Swap by swap: an antibody Fv against a bacterial lactoylglutathione lyase

The target is lactoylglutathione lyase from bacteria, and the sequence shown may be only one domain of it.

Target sequence: MKFGYTIIYVPDVQKAISFYESAFGLKLRFLHDSNQYGELETGATALAFASEDMHTINGIEATLNRPSNKAAGIEIALVTEDVVTAHAHAVASGATEITKPDQKPWGQTVSYVRDLNGVLVEICSPIE

Starting antibody, VH then VL, each numbered sequentially along its own chain: VH: DVQLQESGPSLVKPSQTLSLTCSVTGDSLTSDHWSWIRKFPGNRLEYMGYVIRFGLKAYNPSLKSRISITRDTSKNQYYLDLNSVTTEDTATYYCANFDLEYWGQGTLVTVSA VL: DIVLTQSPATLSVTPGNSVSLSCRASQSVGDFLHWYQQKSHESPRLLIKYADELESGIPSRFSGSGSGTDFTLSINSVETEDFGMYFCQQSLQDNQTFGGGTKLEIK

Modelled complex:
Amino acid sequence: MKFGYTIIYVPDVQKAISFYESAFGLKLRFLHDSNQYGELETGATALAFASEDMHTINGIEATLNRPSNKAAGIEIALVTEDVVTAHAHAVASGATEITKPDQKPWGQTVSYVRDLNGVLVEICSPIE
Amino acid sequence: DVQLQESGPSLVKPSQTLSLTCSVTGDSLTSDHWSWIRKFPGNRLEYMGYVIRFGLKAYNPSLKSRISITRDTSKNQYYLDLNSVTTEDTATYYCANFDLEYWGQGTLVTVSA
Amino acid sequence: DIVLTQSPATLSVTPGNSVSLSCRASQSVGDFLHWYQQKSHESPRLLIKYADELESGIPSRFSGSGSGTDFTLSINSVETEDFGMYFCQQSLQDNQTFGGGTKLEIK
Repeated sequence: MKFGYTIIYVPDVQKAISFYESAFGLKLRFLHDSNQYGELETGATALAFASEDMHTINGIEATLNRPSNKAAGIEIALVTEDVVTAHAHAVASGATEITKPDQKPWGQTVSYVRDLNGVLVEICSPIE
Repeated sequence: DVQLQESGPSLVKPSQTLSLTCSVTGDSLTSDHWSWIRKFPGNRLEYMGYVIRFGLKAYNPSLKSRISITRDTSKNQYYLDLNSVTTEDTATYYCANFDLEYWGQGTLVTVSA
Repeated sequence: DIVLTQSPATLSVTPGNSVSLSCRASQSVGDFLHWYQQKSHESPRLLIKYADELESGIPSRFSGSGSGTDFTLSINSVETEDFGMYFCQQSLQDNQTFGGGTKLEIK
């Protein structure tokens, strides 16, 4: 078994992908023409987005991600060498700032934002 | 390592359905998306379509009325059905993953009376 | 449909010389353009993805360039093992398409 995908259910897949491209500099892998599913090029484990309608089709119920709600108990951690610049760019691109970049006792710089749908995103430096 | 292998008949009569199986080993079907491609005599490649891990499909518009791509995750296999074939469907058929990084060895299918 | 036009159709070269193969798209594909090699009796082999990213295990004499509508595959110092067919392919649309190919042959 391997960790193949993380799937975030969203109201609008194209909009979510466009947000992650602009706010975090991630690259599109593909977006299905139905707008029900798409993936970003994120290495060995894909960051993917599916339409919330896919819950109904697959017989699954889950709490939806919304900016007005408390963030779900999951985060997406994005690693970069320049956290200060990446964080500022994400906020300028429409991410909601939760914490500013802060250097942790273990040497990592860490910050948090919420994406367009309220998903918690950590922007951090490599662990060293 | 991911390996793909096509299987099915090498000869199909006009107006029949061409049916091929791709067997995938070294990875689960649900870990990727899967494609069918064919190569005509004269070295022309045609992308036929794909199925993604949720069962959503996309088909080449020129084939859309005749093609079906399905899968059986319990057998780790996916399938090509091409209806109402003619001699113009004579080609080498390949299965491949979505990024066309891993390809089967190909199987020649001849459509002939 | 996005039409990919490859030129030349055939390219004769002496081993050791360098060559460039062209692929032109009928409309912009961004960098969603990939290059494949196919030798006789073999399956296609991915060489370059996303216009300029060398696939793992492919010799560094291969390189890709371009974006939008005009793309080039370059082979520095062609080796005898490089002879065969070369195809470009776009993955921007679900209706993915291939170019007509360029045959690289010994002069």

Every structure and every verdict on binding here is computed, read from a modeled interface and not measured in a lab.

The first design paired VH D99F with VL D94Y. Set against the target, the pair was predicted to be strongly unfavorable, so the reference stayed as it was. In the reference, D99 in CDR-H3 formed a salt bridge with the target's R29, although the target's acidic E41 was also close by. D94 in CDR-L3 hydrogen-bonded to the backbone of the target's D33 and packed against it, acid beside acid. The model could not place either new side chain reliably. Phenylalanine has no charge to offer R29, which may be part of the problem, but the two swaps were not separated.

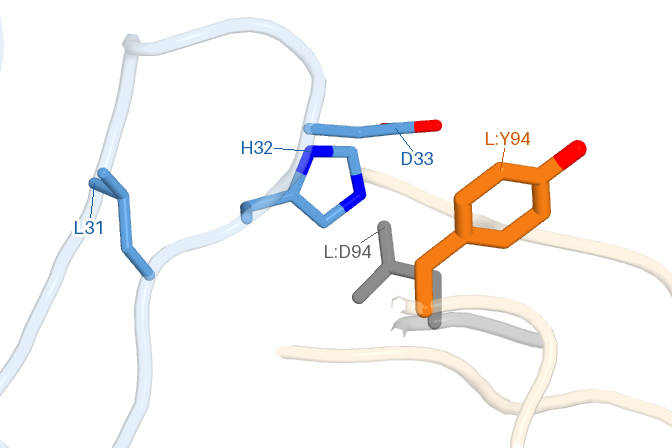
VL D94Y beside target residues L31, H32 and D33, with the old side chain in gray, the new one in orange and the target in blue. These views use one predicted model apiece and draw its polar contacts as dashes; the text goes by what most predictions agree on, which may be fewer bonds.

Next came VH S31Q plus VH Y50V. Applied to this binder, the pair was predicted to be neutral for binding, and the reference was kept. S31, in CDR-H1, made only light contact with the target's K2 and Y5, and Q31 did much the same with K2, F3 and G4. Y50, in CDR-H2, had packed on the target's H32, whereas V50 made no lasting contact. The contacts don't explain why losing that packing appeared to cost nothing.

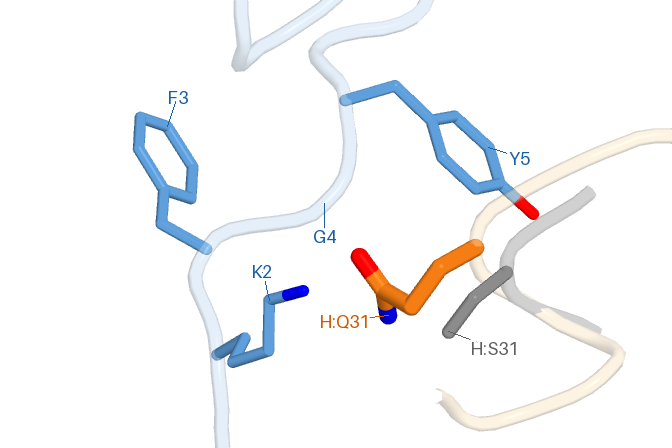
VH S31Q near target residues K2, F3, G4 and Y5.

The next design combined VH D27G, VH D99E and VL Y50L. The takeaway was a prediction of much poorer binding, so none of the three was carried forward. D27 in CDR-H1 had formed a salt bridge with the target's K2, and D99 had its salt bridge with R29. VL Y50, in CDR-L2, had packed on the target's K27 and E41 and hydrogen-bonded to E41. None of the replacements could be placed with confidence. D99E keeps the negative charge, so charge alone can't account for the result. Two of the swaps did remove polar groups that had met charged target residues, a plausible contributor.

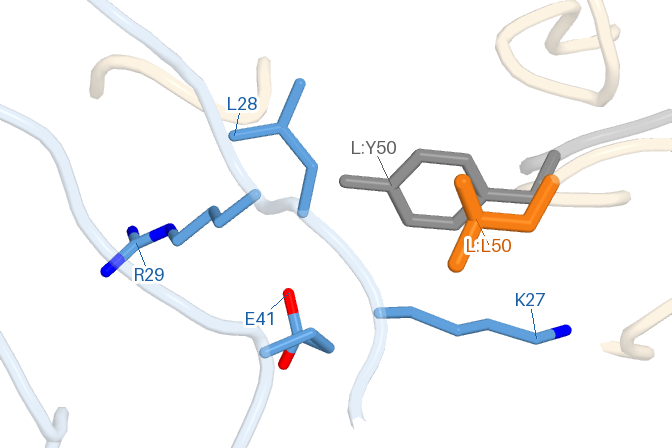
VL Y50L near target residues K27, L28, R29 and E41.

VH D99G then went in alongside VL D94M. Judged against the reference, this variant's predicted hold on the target was far looser, and the reference stood. The positions were the same two as in the first design: the acid that met R29 and the acid that met the backbone of D33. Again the model gave no dependable position for either new residue. Neither glycine nor methionine can supply the charge or the side-chain hydrogen bond that was removed, which probably hurt, though the pair can't be split into shares.

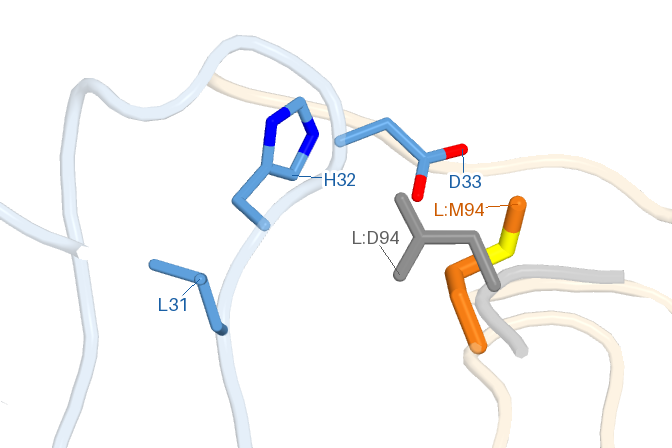
VL D94M near target residues L31, H32 and D33.

VH F54L and VH K57Y followed, both in CDR-H2. Under this pair, predicted binding was essentially unaffected, and the reference did not change. F54 had packed on the target's I7, Y37 and M54. L54 kept Y37 and M54 but lost I7. K57 had hydrogen-bonded to the target's H32 through its own backbone, and Y57 did the same. A likely reason for the tie is that leucine is still greasy enough for this patch, while the contact at 57 doesn't depend on the side chain.

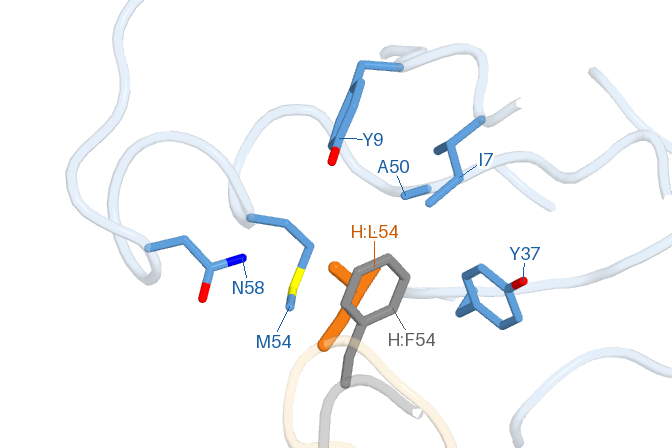
VH F54L near target residues I7, Y9, Y37, A50, M54 and N58.

VH I52E was then tried with VL D94S. With this pair in place, the reference was predicted to remain much the better binder, and so it was retained. I52, in CDR-H2, had packed on the target's F30 and Y37, while VL D94 held the backbone of D33. Neither new side chain had a reliable position in the model. Glutamate puts a charge where a greasy side chain had sat against two aromatic residues, a likely source of trouble, but D94S changed at the same time.

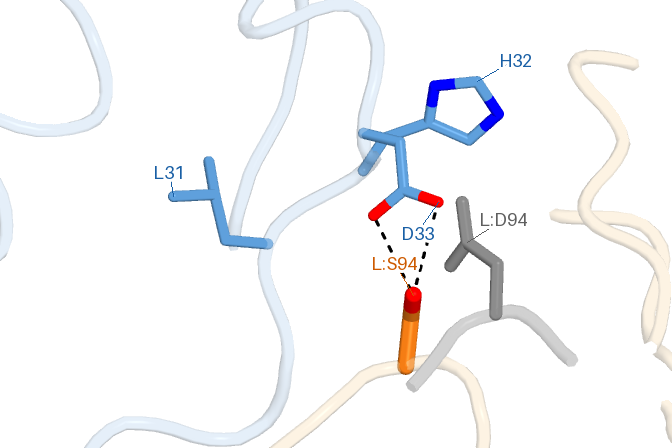
VL D94S near target residues L31, H32 and D33.

The next design joined VH R53K to VL F32H. For this target, the pair was predicted to be favorable, and both swaps were carried into a new reference. R53, in CDR-H2, had packed on the target's Y5, hydrogen-bonded to Y37 and formed a salt bridge with E39. K53 kept only light contact with Y5, I7 and Y37. In CDR-L1, F32 had packed on the target's L28, and H32 kept that packing while adding a hydrogen bond to L28's backbone. VL E53, which was not changed, also gained a salt bridge with the target's K27. Histidine's polar ring may have helped, since the listed contacts at VH 53 became weaker, not stronger.

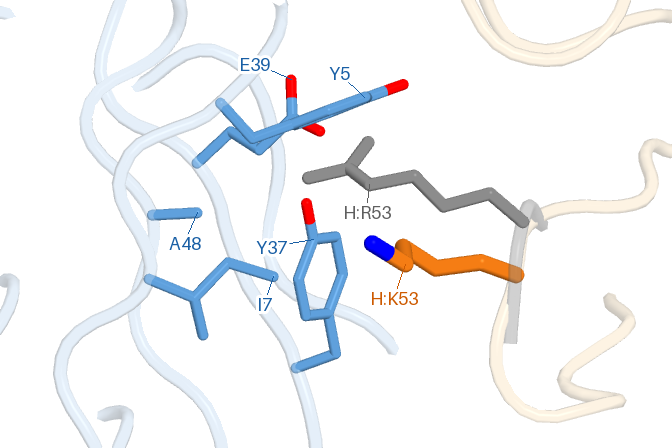
VH R53K near target residues Y5, I7, Y37, E39 and A48.

On that reference, VL G30R was combined with VL D94N. Applied to this binder, the pair was predicted to be beneficial, and both swaps were kept. G30, in CDR-L1, had made no steady contact, while R30 formed a salt bridge with the target's E21. N94 hydrogen-bonded to the backbone of both L31 and D33 and packed on H32 and D33. Asparagine can still hydrogen-bond but doesn't set a negative charge beside D33, which may be why it suited this spot. How the gain divides between the two swaps is unknown.

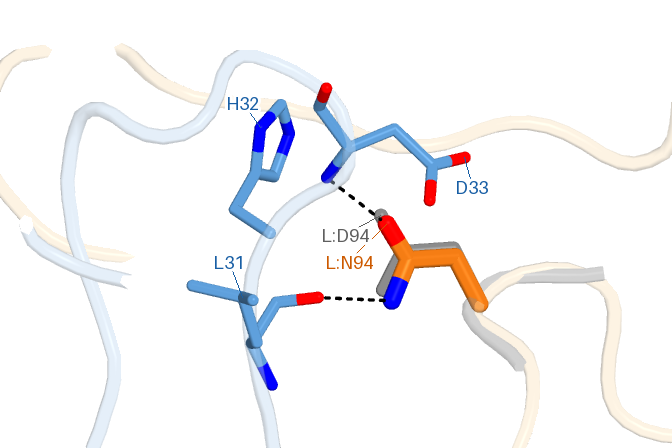
VL D94N near target residues L31, H32 and D33.

VH D32W and VH I52L came next. The takeaway was a prediction of weaker binding, so the reference was left alone. D32, in CDR-H1, had formed a salt bridge with the target's R29, and W32 only grazed Y5, R29 and A44. L52 packed on F30 and Y37 as isoleucine had, and reached H32 as well. Nearby VH contacts with the target were also reshuffled, with K53 giving up I7 and Y37 for Y5. Tryptophan has no charge to pair with R29, so the lost salt bridge is a reasonable suspect.

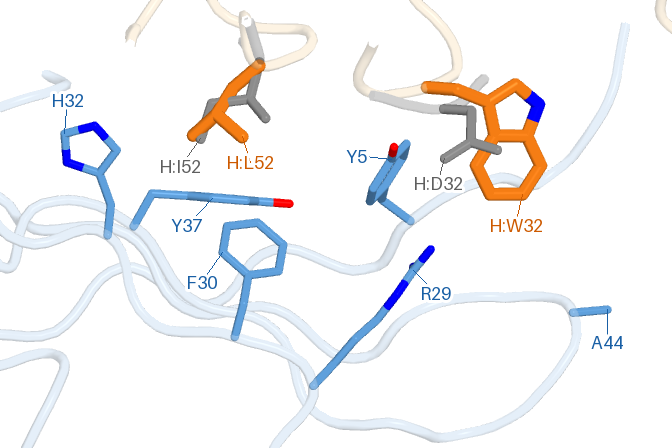
VH I52L and VH D32W near target residues Y5, R29, F30, H32, Y37 and A44.

VH S31D was then paired with VL Y50E. Judged against the reference, the variant's predicted grip was far looser, and neither swap was adopted. D31 gained packing and a salt bridge with the target's K2. E50 formed a salt bridge with K27, but the tyrosine's packing on K27 and E41 and its hydrogen bond to E41 were gone. Two new salt bridges did not rescue the design. One possible reason is the loss of tyrosine's aromatic ring, which the earlier leucine also lacked.

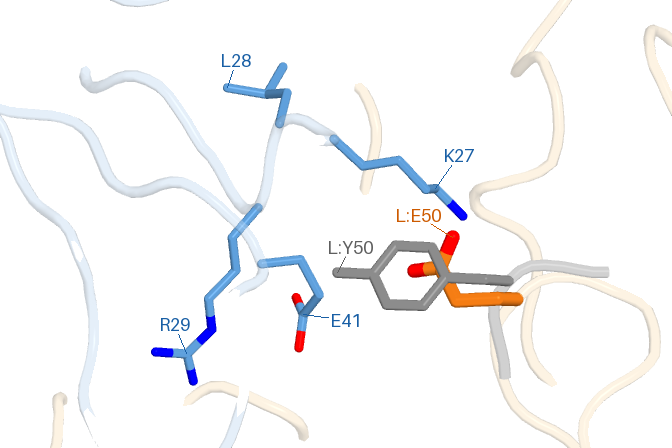
VL Y50E near target residues K27, L28, R29 and E41.

Two light-chain swaps followed, VL H32Y and VL E53Q. Under them, binding was predicted to be much worse, and the reference held. Y32 kept the hydrogen bond to the backbone of the target's L28 and packed on L28 too. E53, in CDR-L2, had formed a salt bridge with the target's K27, and Q53 made only slight contact there. Glutamine is neutral, so losing that charge pairing may have mattered, but the contacts alone don't account for so large a drop.

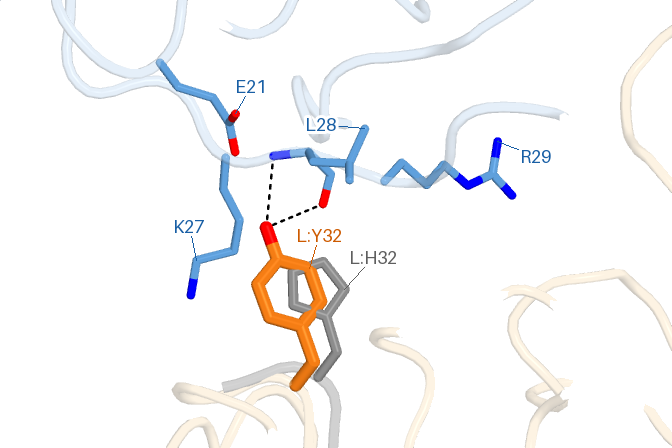
VL H32Y near target residues E21, K27, L28 and R29.

The next design carried VH T30S, VH Y50F and VL Q93T. With all three in place, the reference was predicted to be outperformed, and the trio became part of the new one. S30, in CDR-H1, kept the hydrogen bond that T30's backbone had made to the target's Y5. F50 packed on both F30 and H32, where tyrosine had packed on H32 alone. Position 93 in CDR-L3 had no steady contact before or after. The added greasy contact from phenylalanine is a plausible contributor, though it was not tested by itself.

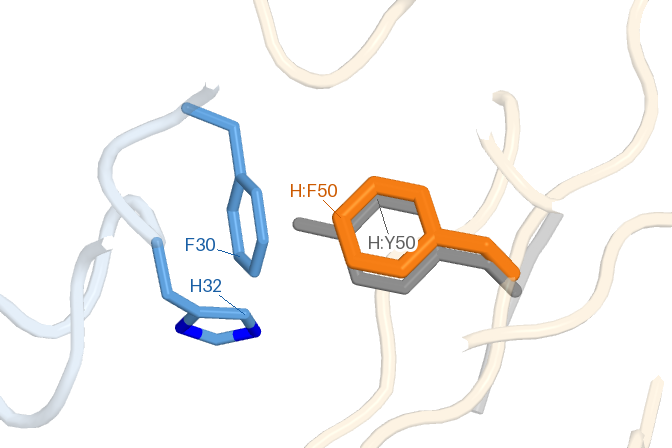
VH Y50F near target residues F30 and H32.

Three light-chain swaps came next: VL D31S, VL H32N and VL N94D. Against this target, the set was predicted to be unfavorable, and the reference was unchanged. D31, in CDR-L1, had formed a salt bridge with the target's K27, and S31 made no steady contact. N32 kept the hydrogen bond to L28's backbone. D94 still packed on H32 and D33 and bonded to D33's backbone, but lost the bond to L31's backbone. It also restored the clash of like charges with D33, a possible part of the loss. VL Y50's hydrogen bond to E41 disappeared as well.

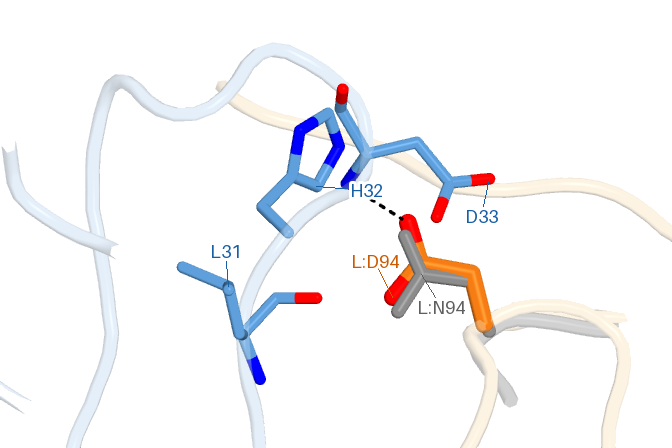
VL N94D near target residues L31, H32 and D33.

VL N94D returned, this time with VH D32N. Applied to this binder, the pair was predicted to be detrimental, so asparagine stayed at VL 94 and aspartate at VH 32. N32 only touched the target's Y5 and R29 lightly, in place of the salt bridge with R29. D94 again lost L31's backbone and sat acid to acid with D33. Both changes worsened the charge match with the target, which fits the result without showing which mattered more.

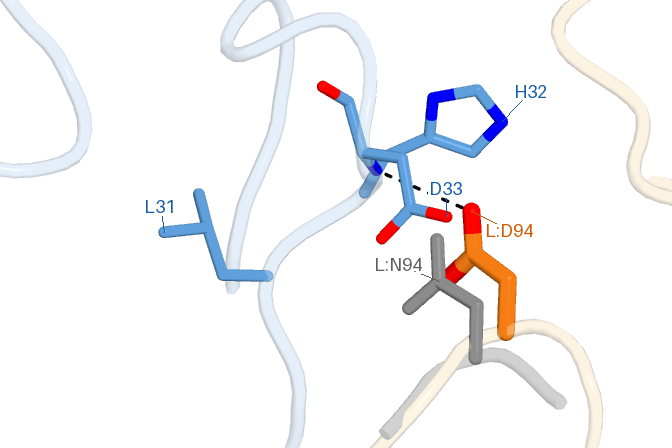
VL N94D near target residues L31, H32 and D33, in the design that also carried VH D32N.

The next design put VH I52V together with VL D31S and VL E55M. The takeaway was a prediction that binding held about steady, and the reference was retained. V52 still packed on the target's F30 but lost Y37. S31 kept only faint contact with K27 in place of the salt bridge. Position 55, in CDR-L2, made no steady contact with either residue. Valine is smaller than isoleucine but equally nonpolar, which may be why the heavy-chain change was tolerated.

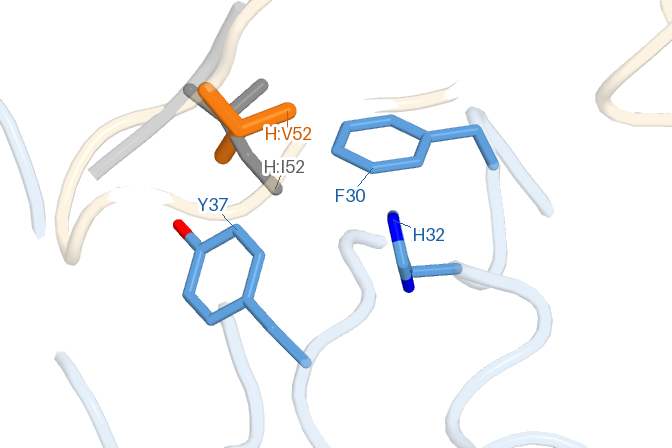
VH I52V near target residues F30, H32 and Y37.

VH I52V and VL D31S then appeared again, now with VL Q96H. Judged against the reference, this variant's predicted hold was looser, and the reference was not replaced. V52 packed on both F30 and Y37 this time, and S31 again made only faint contact with K27. Q96, in CDR-L3, had no steady contact, and neither did H96. Elsewhere, VH F50 and VL N94 both lost their packing on the target's H32. The third swap is what separates this design from the previous one, but whether Q96H did harm or E55M had compensated can't be settled, and the direct contacts at 96 offer no explanation.

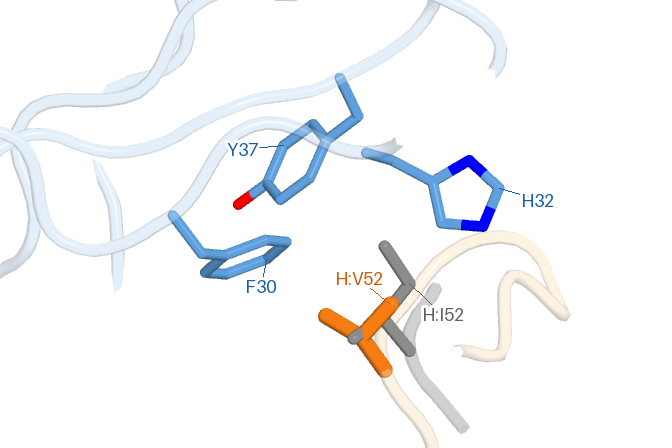
VH I52V near target residues F30, H32 and Y37, in the design that also carried VL Q96H.

The overall best was therefore the design carrying VH T30S, Y50F and R53K with VL G30R, F32H, Q93T and D94N. It was predicted to bind far better than the starting antibody, with moderate confidence in its modeled interface.

Final antibody, VH then VL: VH: DVQLQESGPSLVKPSQTLSLTCSVTGDSLSSDHWSWIRKFPGNRLEYMGFVIKFGLKAYNPSLKSRISITRDTSKNQYYLDLNSVTTEDTATYYCANFDLEYWGQGTLVTVSA VL: DIVLTQSPATLSVTPGNSVSLSCRASQSVRDHLHWYQQKSHESPRLLIKYADELESGIPSRFSGSGSGTDFTLSINSVETEDFGMYFCQQSLTNNQTFGGGTKLEIK

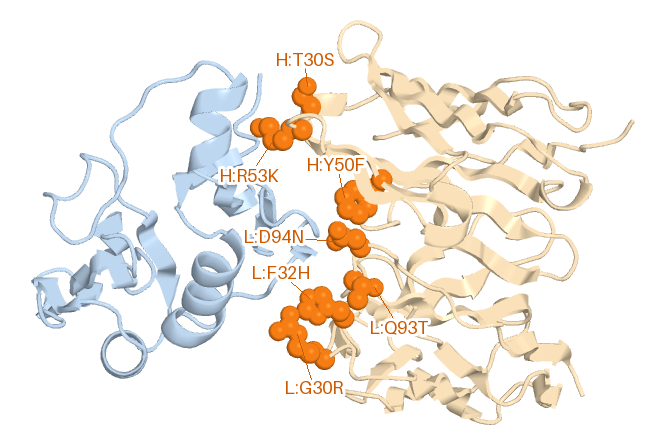
The whole final complex, with the target in pale blue, the binder in pale orange and the side chains that differ from the start as orange spheres.

What does this target want from a binder? The predictions favor acids facing its basic residues. VH D99 and D32 meet R29, VH D27 meets K2, and VL D31 and E53 meet K27. Every design that changed D99 fell far behind, even the one with glutamate, and both that changed D32 were worse, though always with other swaps present. VL D31 looks more forgiving, since serine there was once tolerated.

The target's F30, Y37 and M54 favor nonpolar side chains from CDR-H2. At VH 52, isoleucine is the safest choice, valine gave mixed results, and glutamate came with a steep predicted loss. Leucine was tolerated at VH 54, and phenylalanine at VH 50 was part of an improvement.

On the light chain, the predictions favor tyrosine at 50, beside K27 and E41, and a neutral hydrogen-bonding asparagine at 94, beside D33. Arginine at 30, facing E21, and histidine at 32, on L28, each arrived in a winning pair, so their separate worth is unproven. The things to avoid are stripping the acids that face R29, placing an acid next to D33, and putting a charge into the greasy patch around F30 and Y37.